The target is the protein component of ribonuclease P from Chloroflexota, possibly a single domain of it: MNGSAIGVGKAERLKKSSDFRVVLQKGRFWADDLMGIRARPNAQGITRIGLITSKKIGKAVVRNRVKRLLREASKPLPIAPGWDIVIIARQAAAEAPYREIEACLRKLLKRANLLGEDG

The starting design is a 68-residue minibinder: QPPPIPFSLEEIKSMMDFMESTDIDVAKIFAQVIMEKLDSGEVSKKQLEEEDGEKFEKFKKLYEKLVQ

Here is the predicted structure of the unmutated complex.
């Protein structure tokens, strides 16, 4: 069939503001120079990922680029199921190349013990 | 399954630094969480003041602006 049926890295988007607020209020926090993440277990059984880009990052074009890079970086990662994760981009992410964004996200998820078999 | 580990002082300090790089609505949430953990004693106010009193004073001023 296709690789997306494996389950790892298949995540829904976290979209409701109330869901974001719960993660921001109750989740644990890890950060580096490009981004921070907040994460908590959910009852859904499937991981949901929300993205926040500050207006301080830049104009809409820049913020949308950062969001796209974060989505692409998260897709191949073996993220543990059953988590609500909010990724919050910092100003430095505005100029970061994809490889640095991917490496930062991978490092944070590893520190959070949210990578599956790679942990 | 295991209960979460209490917030560490380093996590709180990291959140304080990070909230300066976010929009006001996210910063408000961070500030409320930080103060909640300090007021409950989960993270020691005294230890924070001793280790980085300047950061604590800066946070208290920012908290008043954001939550008021």
């Amino acid at each position: 069939m296709n690789g997306s049926a494996i389950g790892v890295g298949k995540a829904e988007r976290l979209k409701k503001s109330s869901d974001f607020r719960v993660v921001l209020q109750k989740g644990r926090f890890w950060a580096d120079d490009l981004m921070g993440i907040r994460a908590r277990p959910n009852a859904q059984g499937i991981t949901r990922i929300g993205l926040i880009t500050s207006k301080k990052i830049g104009k809409a074009v820049v913020r949308n680029r950062v969001k796209r890079l974060l989505r692409e970086a998260s897709k191949p990662l073996p993220i543990a199921p059953g988590w609500d994760i909010v990724i919050i981009a910092r100003q430095a992410a505005a100029e970061a190349p994809y490889r640095e964004i991917e490496a930062c996200l991978r490092k944070l998820l590893k520190r959070a013990n949210l990578l599956g078999e790679d942990g | 399954q295991p209960p979460p580990i209490p917030f560490s002082l380093e996590e709180i300090k990291s959140m304080m630094d990070f909230m300066e790089s976010t929009d006001i609505d996210v910063a408000k949430i961070f500030a409320q969480v930080i103060m909640e953990k300090l007021d409950s004693g989960e993270v020691s106010k005294k230890q924070l003041e001793e280790e980085d009193g300047e950061k604590f004073e800066k946070f208290k001023k920012l908290y008043e602006k954001l939550v008021q």

The site spans a strand surface of the target and the helical residues on either side. The binder's N-terminal loop runs past target R28, and its first helix lies across target F29 and the neighboring strands. The connecting loop meets target S54 and K55, and the second helix faces target L24, Q25 and R38. All structures and binding effects here come from computer modelling, and none has been measured.

## Mutant 1: positions 4 and 5

The edits are P to L at position 4 and I to G at position 5. Binder P4 has no stable contact, and I5 hydrogen-bonds to target R28 through its backbone.

The pair is predicted to be helpful and becomes the current lead. L4 reaches target P41, and G5 keeps the backbone bond. Binder P2 gains contact with target W83, while binder P3 and T22 add backbone bonds to target R28 and K56, respectively. The loop may settle more easily, though neither edit can be credited alone.

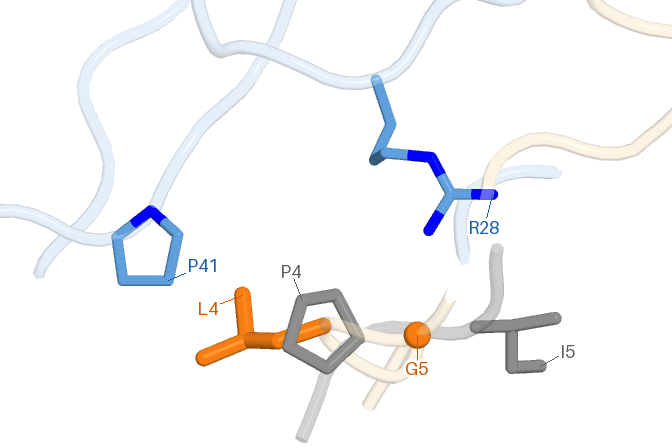
P to L at position 4 and I to G at position 5 near target R28 and P41, with old side chains gray, new ones orange and target residues blue. These views use one predicted model apiece and draw its polar contacts as dashes; a bond that most other predictions lack is treated as absent in the text.

## Mutant 2: position 30

F to L at position 30 replaces a ring that rests against target F29, R38 and I88.

Predicted binding is far worse. L30 only grazes target L24 and R38, and binder F18 loses target A31 and M35. Leucine is probably too short and differently shaped to fill the ring's place.

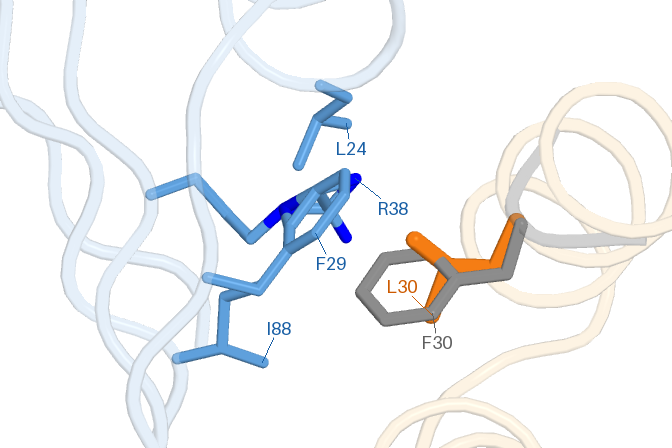
F to L at position 30, with target L24, F29, R38 and I88.

## Mutant 3: position 14

Binder S14, in the first helix, lies against target F29. The edit is S to A at position 14.

This mutant outperforms the current lead in silico and replaces it. A14 still touches target F29, binder S21 gains contact with target R90, and the backbone bond from binder P3 disappears. Alanine favors helices and likely suits an aromatic neighbor better than a hydroxyl does.

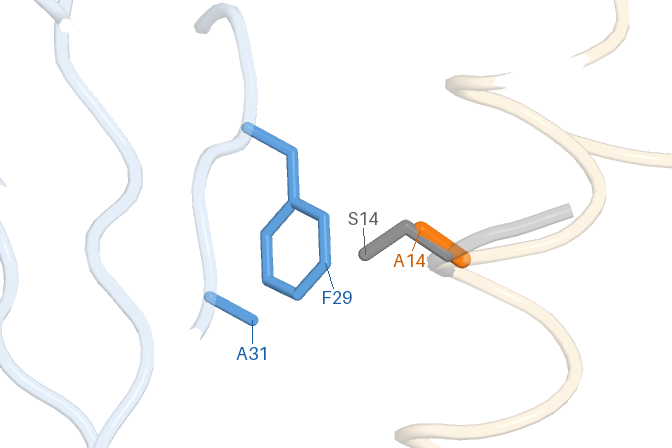
S to A at position 14, beside target F29 and A31.

## Mutant 4: position 33

V to T at position 33 changes a second-helix residue that touches target Q25.

The edit is predicted to strengthen binding and is carried into the current lead. T33 hydrogen-bonds to the backbone of target Q25, although binder D23 loses its side-on contact with target K55. Threonine keeps valine's size while adding a hydroxyl, and the new bond plausibly explains the gain.

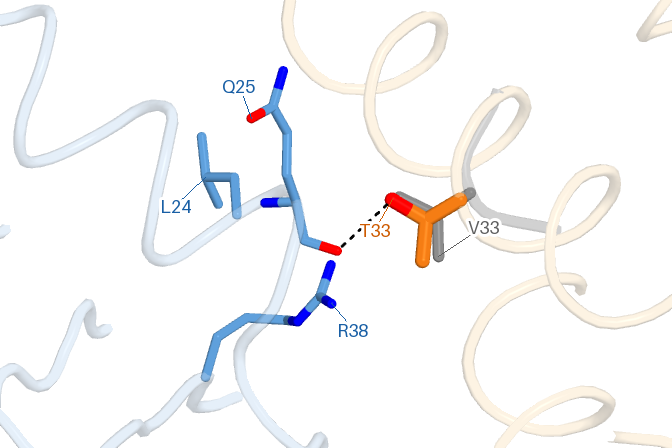
V to T at position 33, with target L24, Q25 and R38.

## Mutant 5: position 18

Binder F18 sits among target F29, A31, M35, G36, I88 and R90. The edit is F to A at position 18.

The complex is predicted to be greatly destabilized. A18 reaches only target F29, and binder S21 slips off target R90. Removing the ring probably leaves a largely nonpolar patch uncovered.

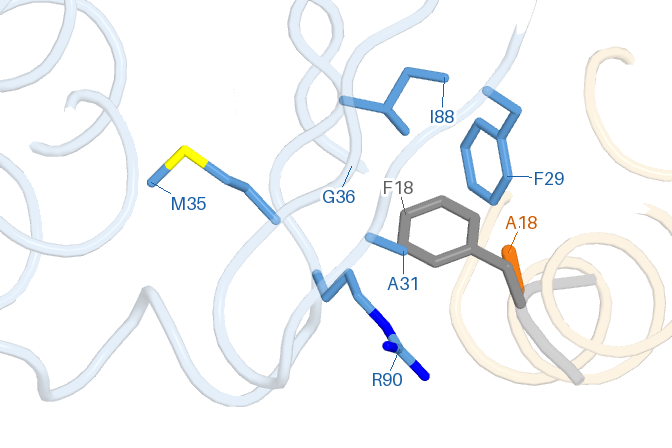
F to A at position 18, among target F29, A31, M35, G36, I88 and R90.

## Mutant 6: position 21

S to M at position 21 replaces a small residue that sits against target R90 and hydrogen-bonds to it.

The mutant is predicted to bind much worse. M21 merely brushes target S54, K56, R90 and Q91. A long nonpolar chain seems a poor substitute for a hydroxyl in these polar surroundings.

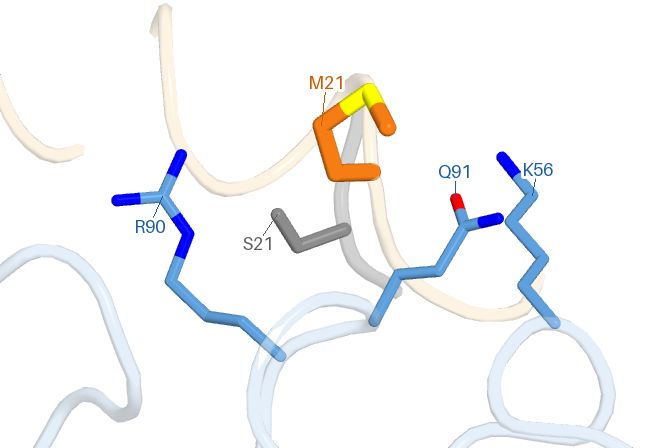
S to M at position 21, near target K56, R90 and Q91.

## Mutant 7: positions 26 and 29

This mutant combines V to F at position 26 with I to E at position 29. Binder V26 touches target L24, and binder I29 touches target R21, L24 and Q25.

Together they are predicted to be very harmful. Yet F26 adds target I52, and E29 keeps its neighbors while forming a salt bridge with target R21 and a hydrogen bond with target Q25. Elsewhere, binder F18 loses target M35 and binder S21 loses target R90. Crowding or partial burial of the charge could be responsible, but the edits cannot be separated.

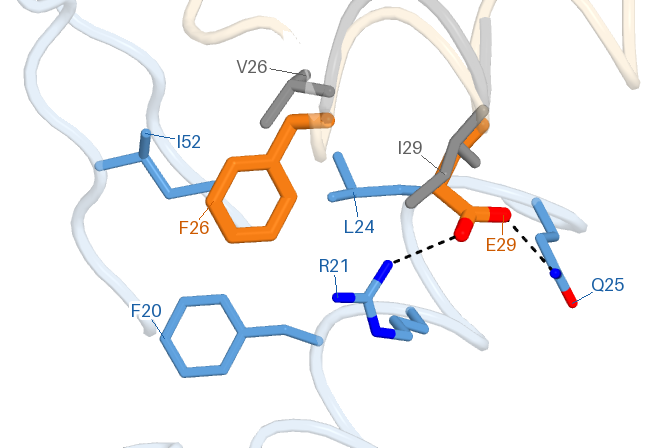
V to F at position 26 and I to E at position 29, with target F20, R21, L24, Q25 and I52.

## Mutant 8: position 23

Binder D23, in the connecting loop, lies against target S54 and hydrogen-bonds to it and to the backbone of target K55. The edit is D to T at position 23.

It underperforms by a wide margin in silico. T23 still touches target S54 but makes neither bond. The carboxylate probably anchors the loop in a way that threonine's hydroxyl cannot.

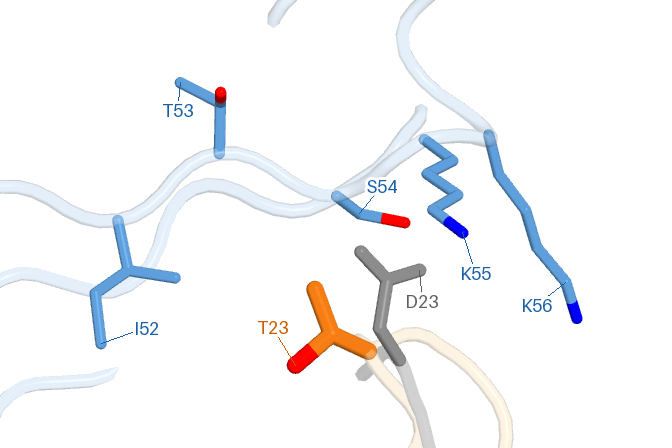
D to T at position 23, along target I52, T53, S54, K55 and K56.

## Mutant 9: positions 15 and 29

The edits are M to F at position 15 and I to V at position 29. Binder M15 leans on target F29, while binder I29 meets target R21, L24 and Q25.

The combination is predicted to weaken binding sharply. F15 adds target R38, V29 loses target R21, and binder S21 and T22 lose their contacts with target R90 and K56. The stiff ring, the shortened side chain or both may be at fault.

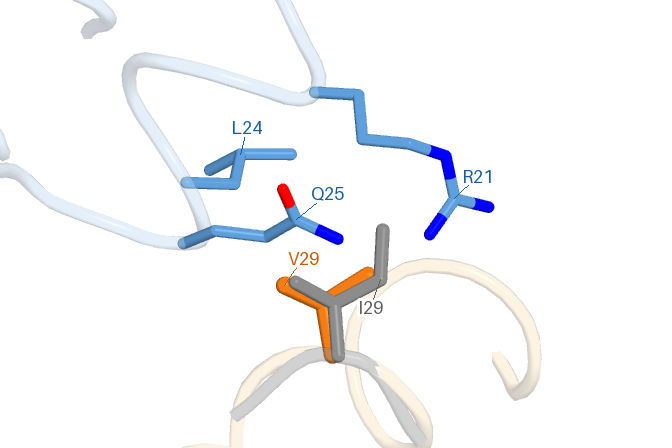
I to V at position 29, with target R21, L24 and Q25.

## Mutant 10: position 11

E to D at position 11 shortens a side chain that lies along target R28, forms a salt bridge with it and hydrogen-bonds to the backbone of target F29.

The edit is predicted to be harmful. D11 hardly reaches target R28, and binder G5, P6 and F7 all lose their hold on that arginine. With the charge unchanged, lost reach is the likely cause.

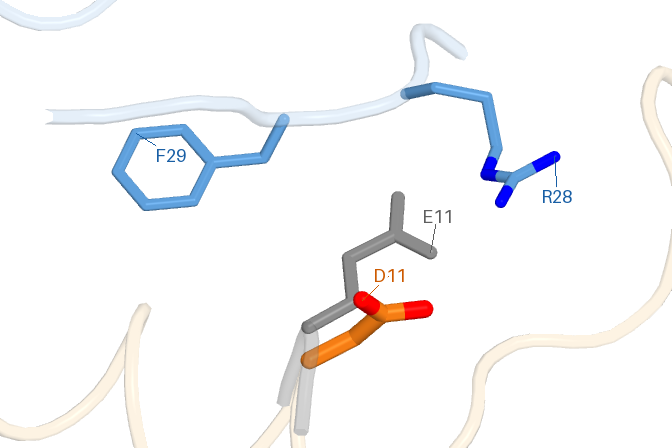
E to D at position 11, near target R28 and F29.

## Mutant 11: position 29

I to T at position 29 alters the binder residue resting on target R21, L24 and Q25.

A large weakening of binding is predicted. T29 retains only target L24, and binder S21 loses target R90. Threonine appears to offer too little nonpolar bulk to span this patch.

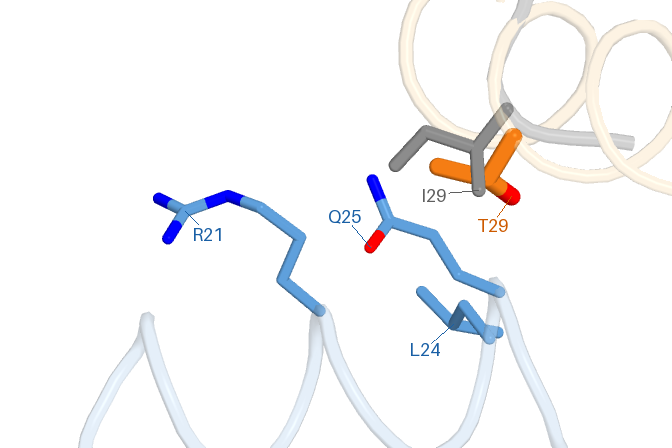
I to T at position 29, facing target R21, L24 and Q25.

## Mutant 12: position 33

Binder T33 hydrogen-bonds to the backbone of target Q25. The edit is T to I at position 33.

This is predicted to destabilize the complex severely. I33 touches target Q25 without the bond, binder F18 loses target A31 and M35, and binder S21 loses target R90. Beyond lacking a hydroxyl, the larger side chain may shift the binder's seating.

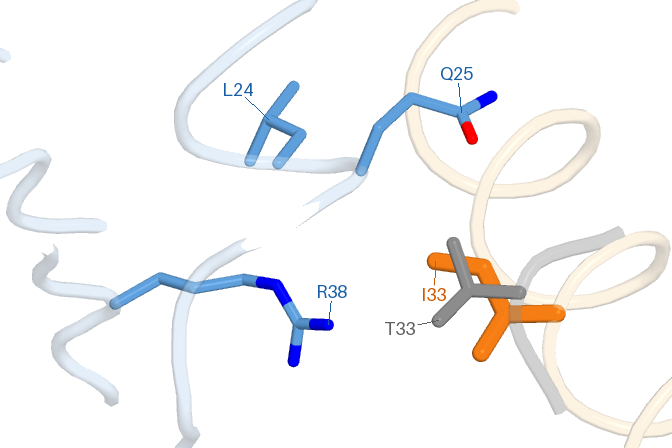
T to I at position 33, with target L24, Q25 and R38.

## Mutant 13: position 15

M to V at position 15 changes a first-helix residue in contact with target F29.

The mutant is predicted to bind far worse. V15 still touches target F29, so its own contacts do not explain the drop. However, binder F30 moves from target F29 toward L24, binder T33 loses its bond, and binder S21 loses target R90. Methionine's flexible length may help seat the neighboring side chains.

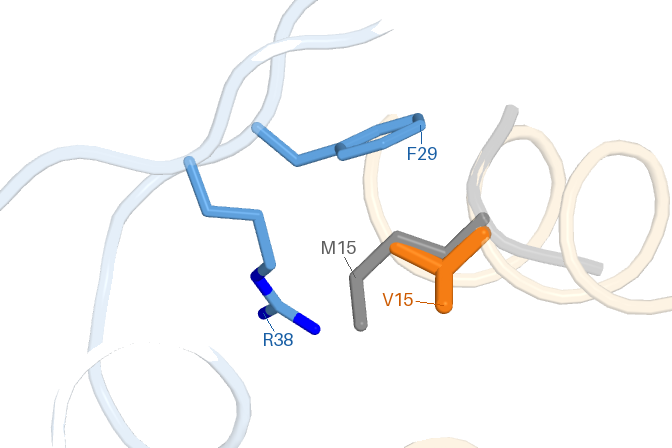
M to V at position 15, beside target F29 and R38.

## Mutant 14: positions 20 and 23

Here E to F at position 20 accompanies D to E at position 23. The backbone of binder E20 bonds to target K56, and binder D23 bonds to target S54 and the K55 backbone.

In silico, the pair underperforms badly. F20 finds no lasting contact, and E23 keeps the bond to target K55 but loses the one to S54. Binder F18 also loses target M35, and binder S21 loses target R90. Either edit could disturb this closely fitted turn.

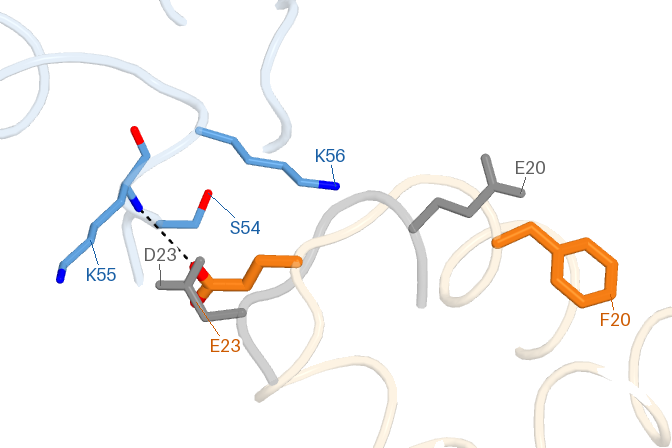
E to F at position 20 and D to E at position 23, near target S54, K55 and K56.

## Mutant 15: position 30

F to M at position 30 exchanges the ring that contacts target F29, R38 and I88 for a flexible chain.

Binding is predicted to weaken. M30 keeps only target F29, and binder S21 loses target R90. The penalty is milder than with leucine, perhaps because methionine reaches farther, though it lacks the ring's breadth.

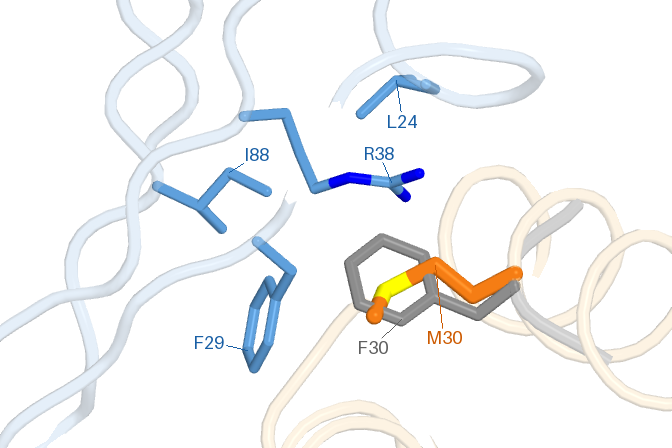
F to M at position 30, with target L24, F29, R38 and I88.

## Mutant 16: position 29

The edit is I to L at position 29, where the binder contacts target R21, L24 and Q25.

It is predicted to be harmless but no real gain, so the current lead stands. L29 keeps the same neighbors, and new hydrogen bonds link binder Q32 to target Q25 and binder T33 to target R38. Nonpolar bulk seems to matter more here than the branching pattern.

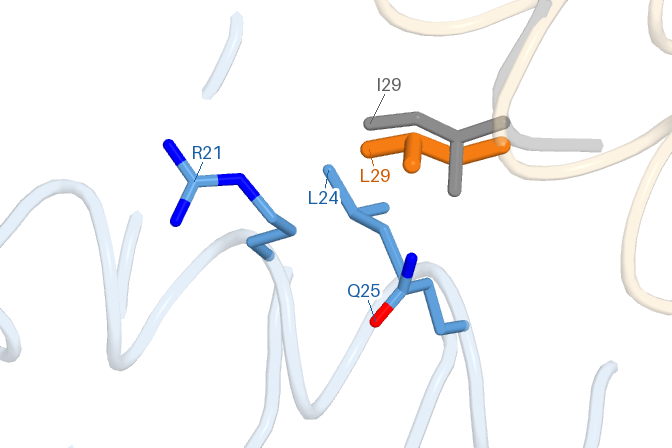
I to L at position 29, facing target R21, L24 and Q25.

## Mutant 17: position 11

E to Q at position 11 removes the charge from the residue that pairs with target R28 and bonds to the target F29 backbone.

Predicted binding is essentially unchanged, and the edit is not carried forward. Q11 still lies along target R28, though both polar links disappear, as does binder P6's backbone bond. Set beside the aspartate result, this suggests that length counts for more than the salt bridge.

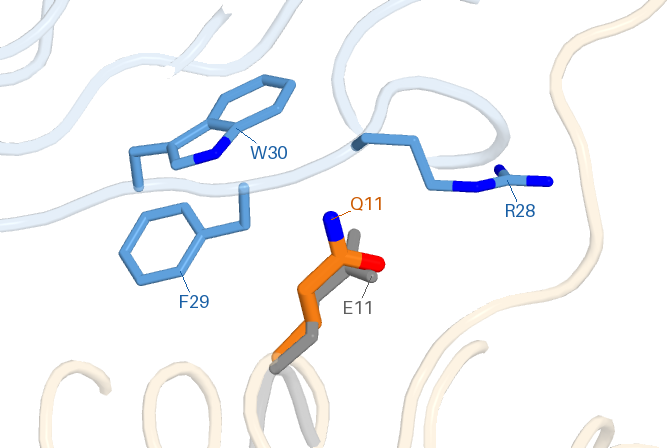
E to Q at position 11, with target R28, F29 and W30.

## Mutant 18: positions 3 and 11

The edits are P to T at position 3 and E to R at position 11. Binder P3 only skims target R28, whereas binder E11 engages both R28 and the F29 backbone.

The pair is predicted to be strongly harmful. T3 has no stable partner, and R11 touches target F29 but leaves R28. Binder P6 and S21 lose their contacts too. Repulsion between the arginines is plausible, although the edit at position 3 may contribute.

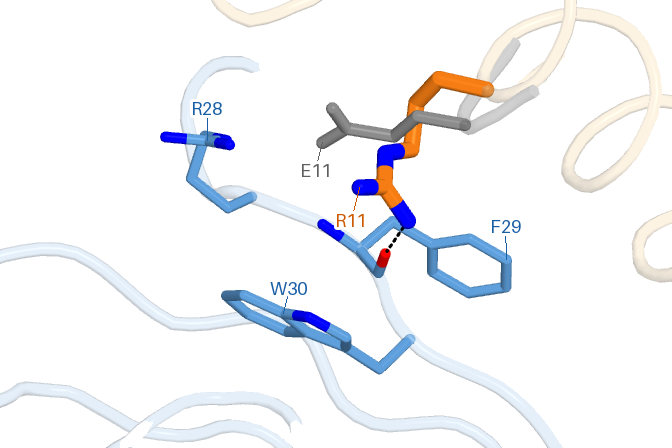
E to R at position 11, near target R28, F29 and W30.

## Mutant 19: position 30

F to K at position 30 puts a positive charge where the ring meets target F29, R38 and I88.

The mutant is predicted to bind much worse. Its modelled placement is too uncertain for contacts to be read. General chemistry suggests that lysine would be unwelcome beside nonpolar residues and an arginine.

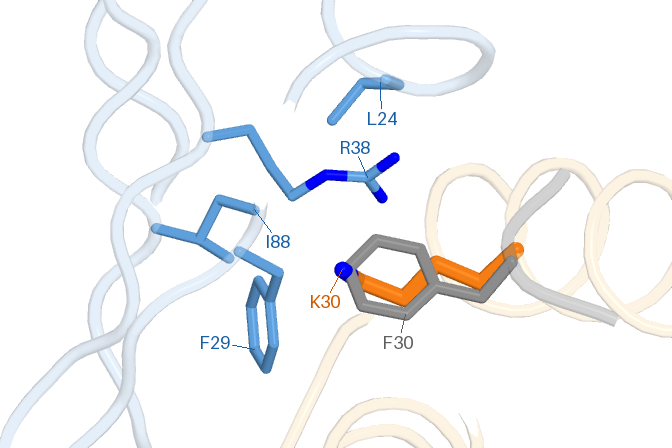
F to K at position 30, with target L24, F29, R38 and I88.

## What the target asks of a binder

The best design overall is mutant 4: QPPLGPFSLEEIKAMMDFMESTDIDVAKIFAQTIMEKLDSGEVSKKQLEEEDGEKFEKFKKLYEKLVQ

It carries P to L at position 4, I to G at position 5, S to A at position 14 and V to T at position 33. It is predicted to bind far better than the starting design, with a confidently modelled interface. The contact between binder L4 and target P41 does not persist in that model.

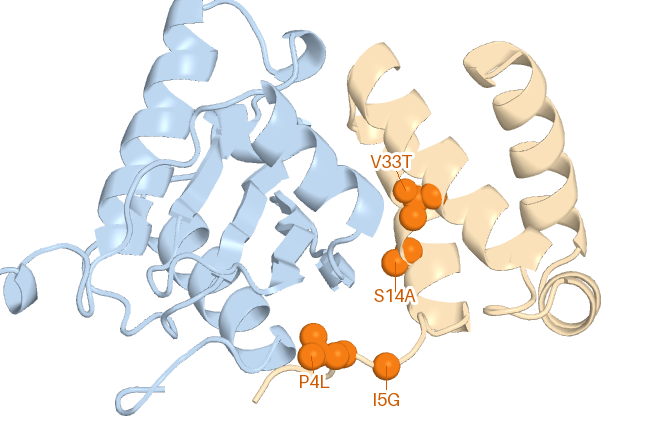
The whole final complex, with the target pale blue, the binder pale orange and the side chains that differ from the start as orange spheres.

The predictions favor a core of binder F18 and F30 covering the strand surface around target F29 and I88. Alanine at binder position 14 and methionine at 15 support it, and position 29 needs isoleucine or leucine against target R21, L24 and Q25.

Around that core, they favor polar side chains of the right length. On the binder, these are serine at 21 for target R90, aspartate at 23 for target S54 and K55, threonine at 33 for the target Q25 backbone, and glutamate or glutamine at 11 along target R28.

They disfavor replacing either core ring, shortening binder positions 11, 15 or 29, and putting larger nonpolar residues at 21 or 33. Positive charge facing target R28 or R38 also looks risky, on less direct evidence. Added contacts alone do not ensure better predicted binding, particularly when existing ones loosen elsewhere.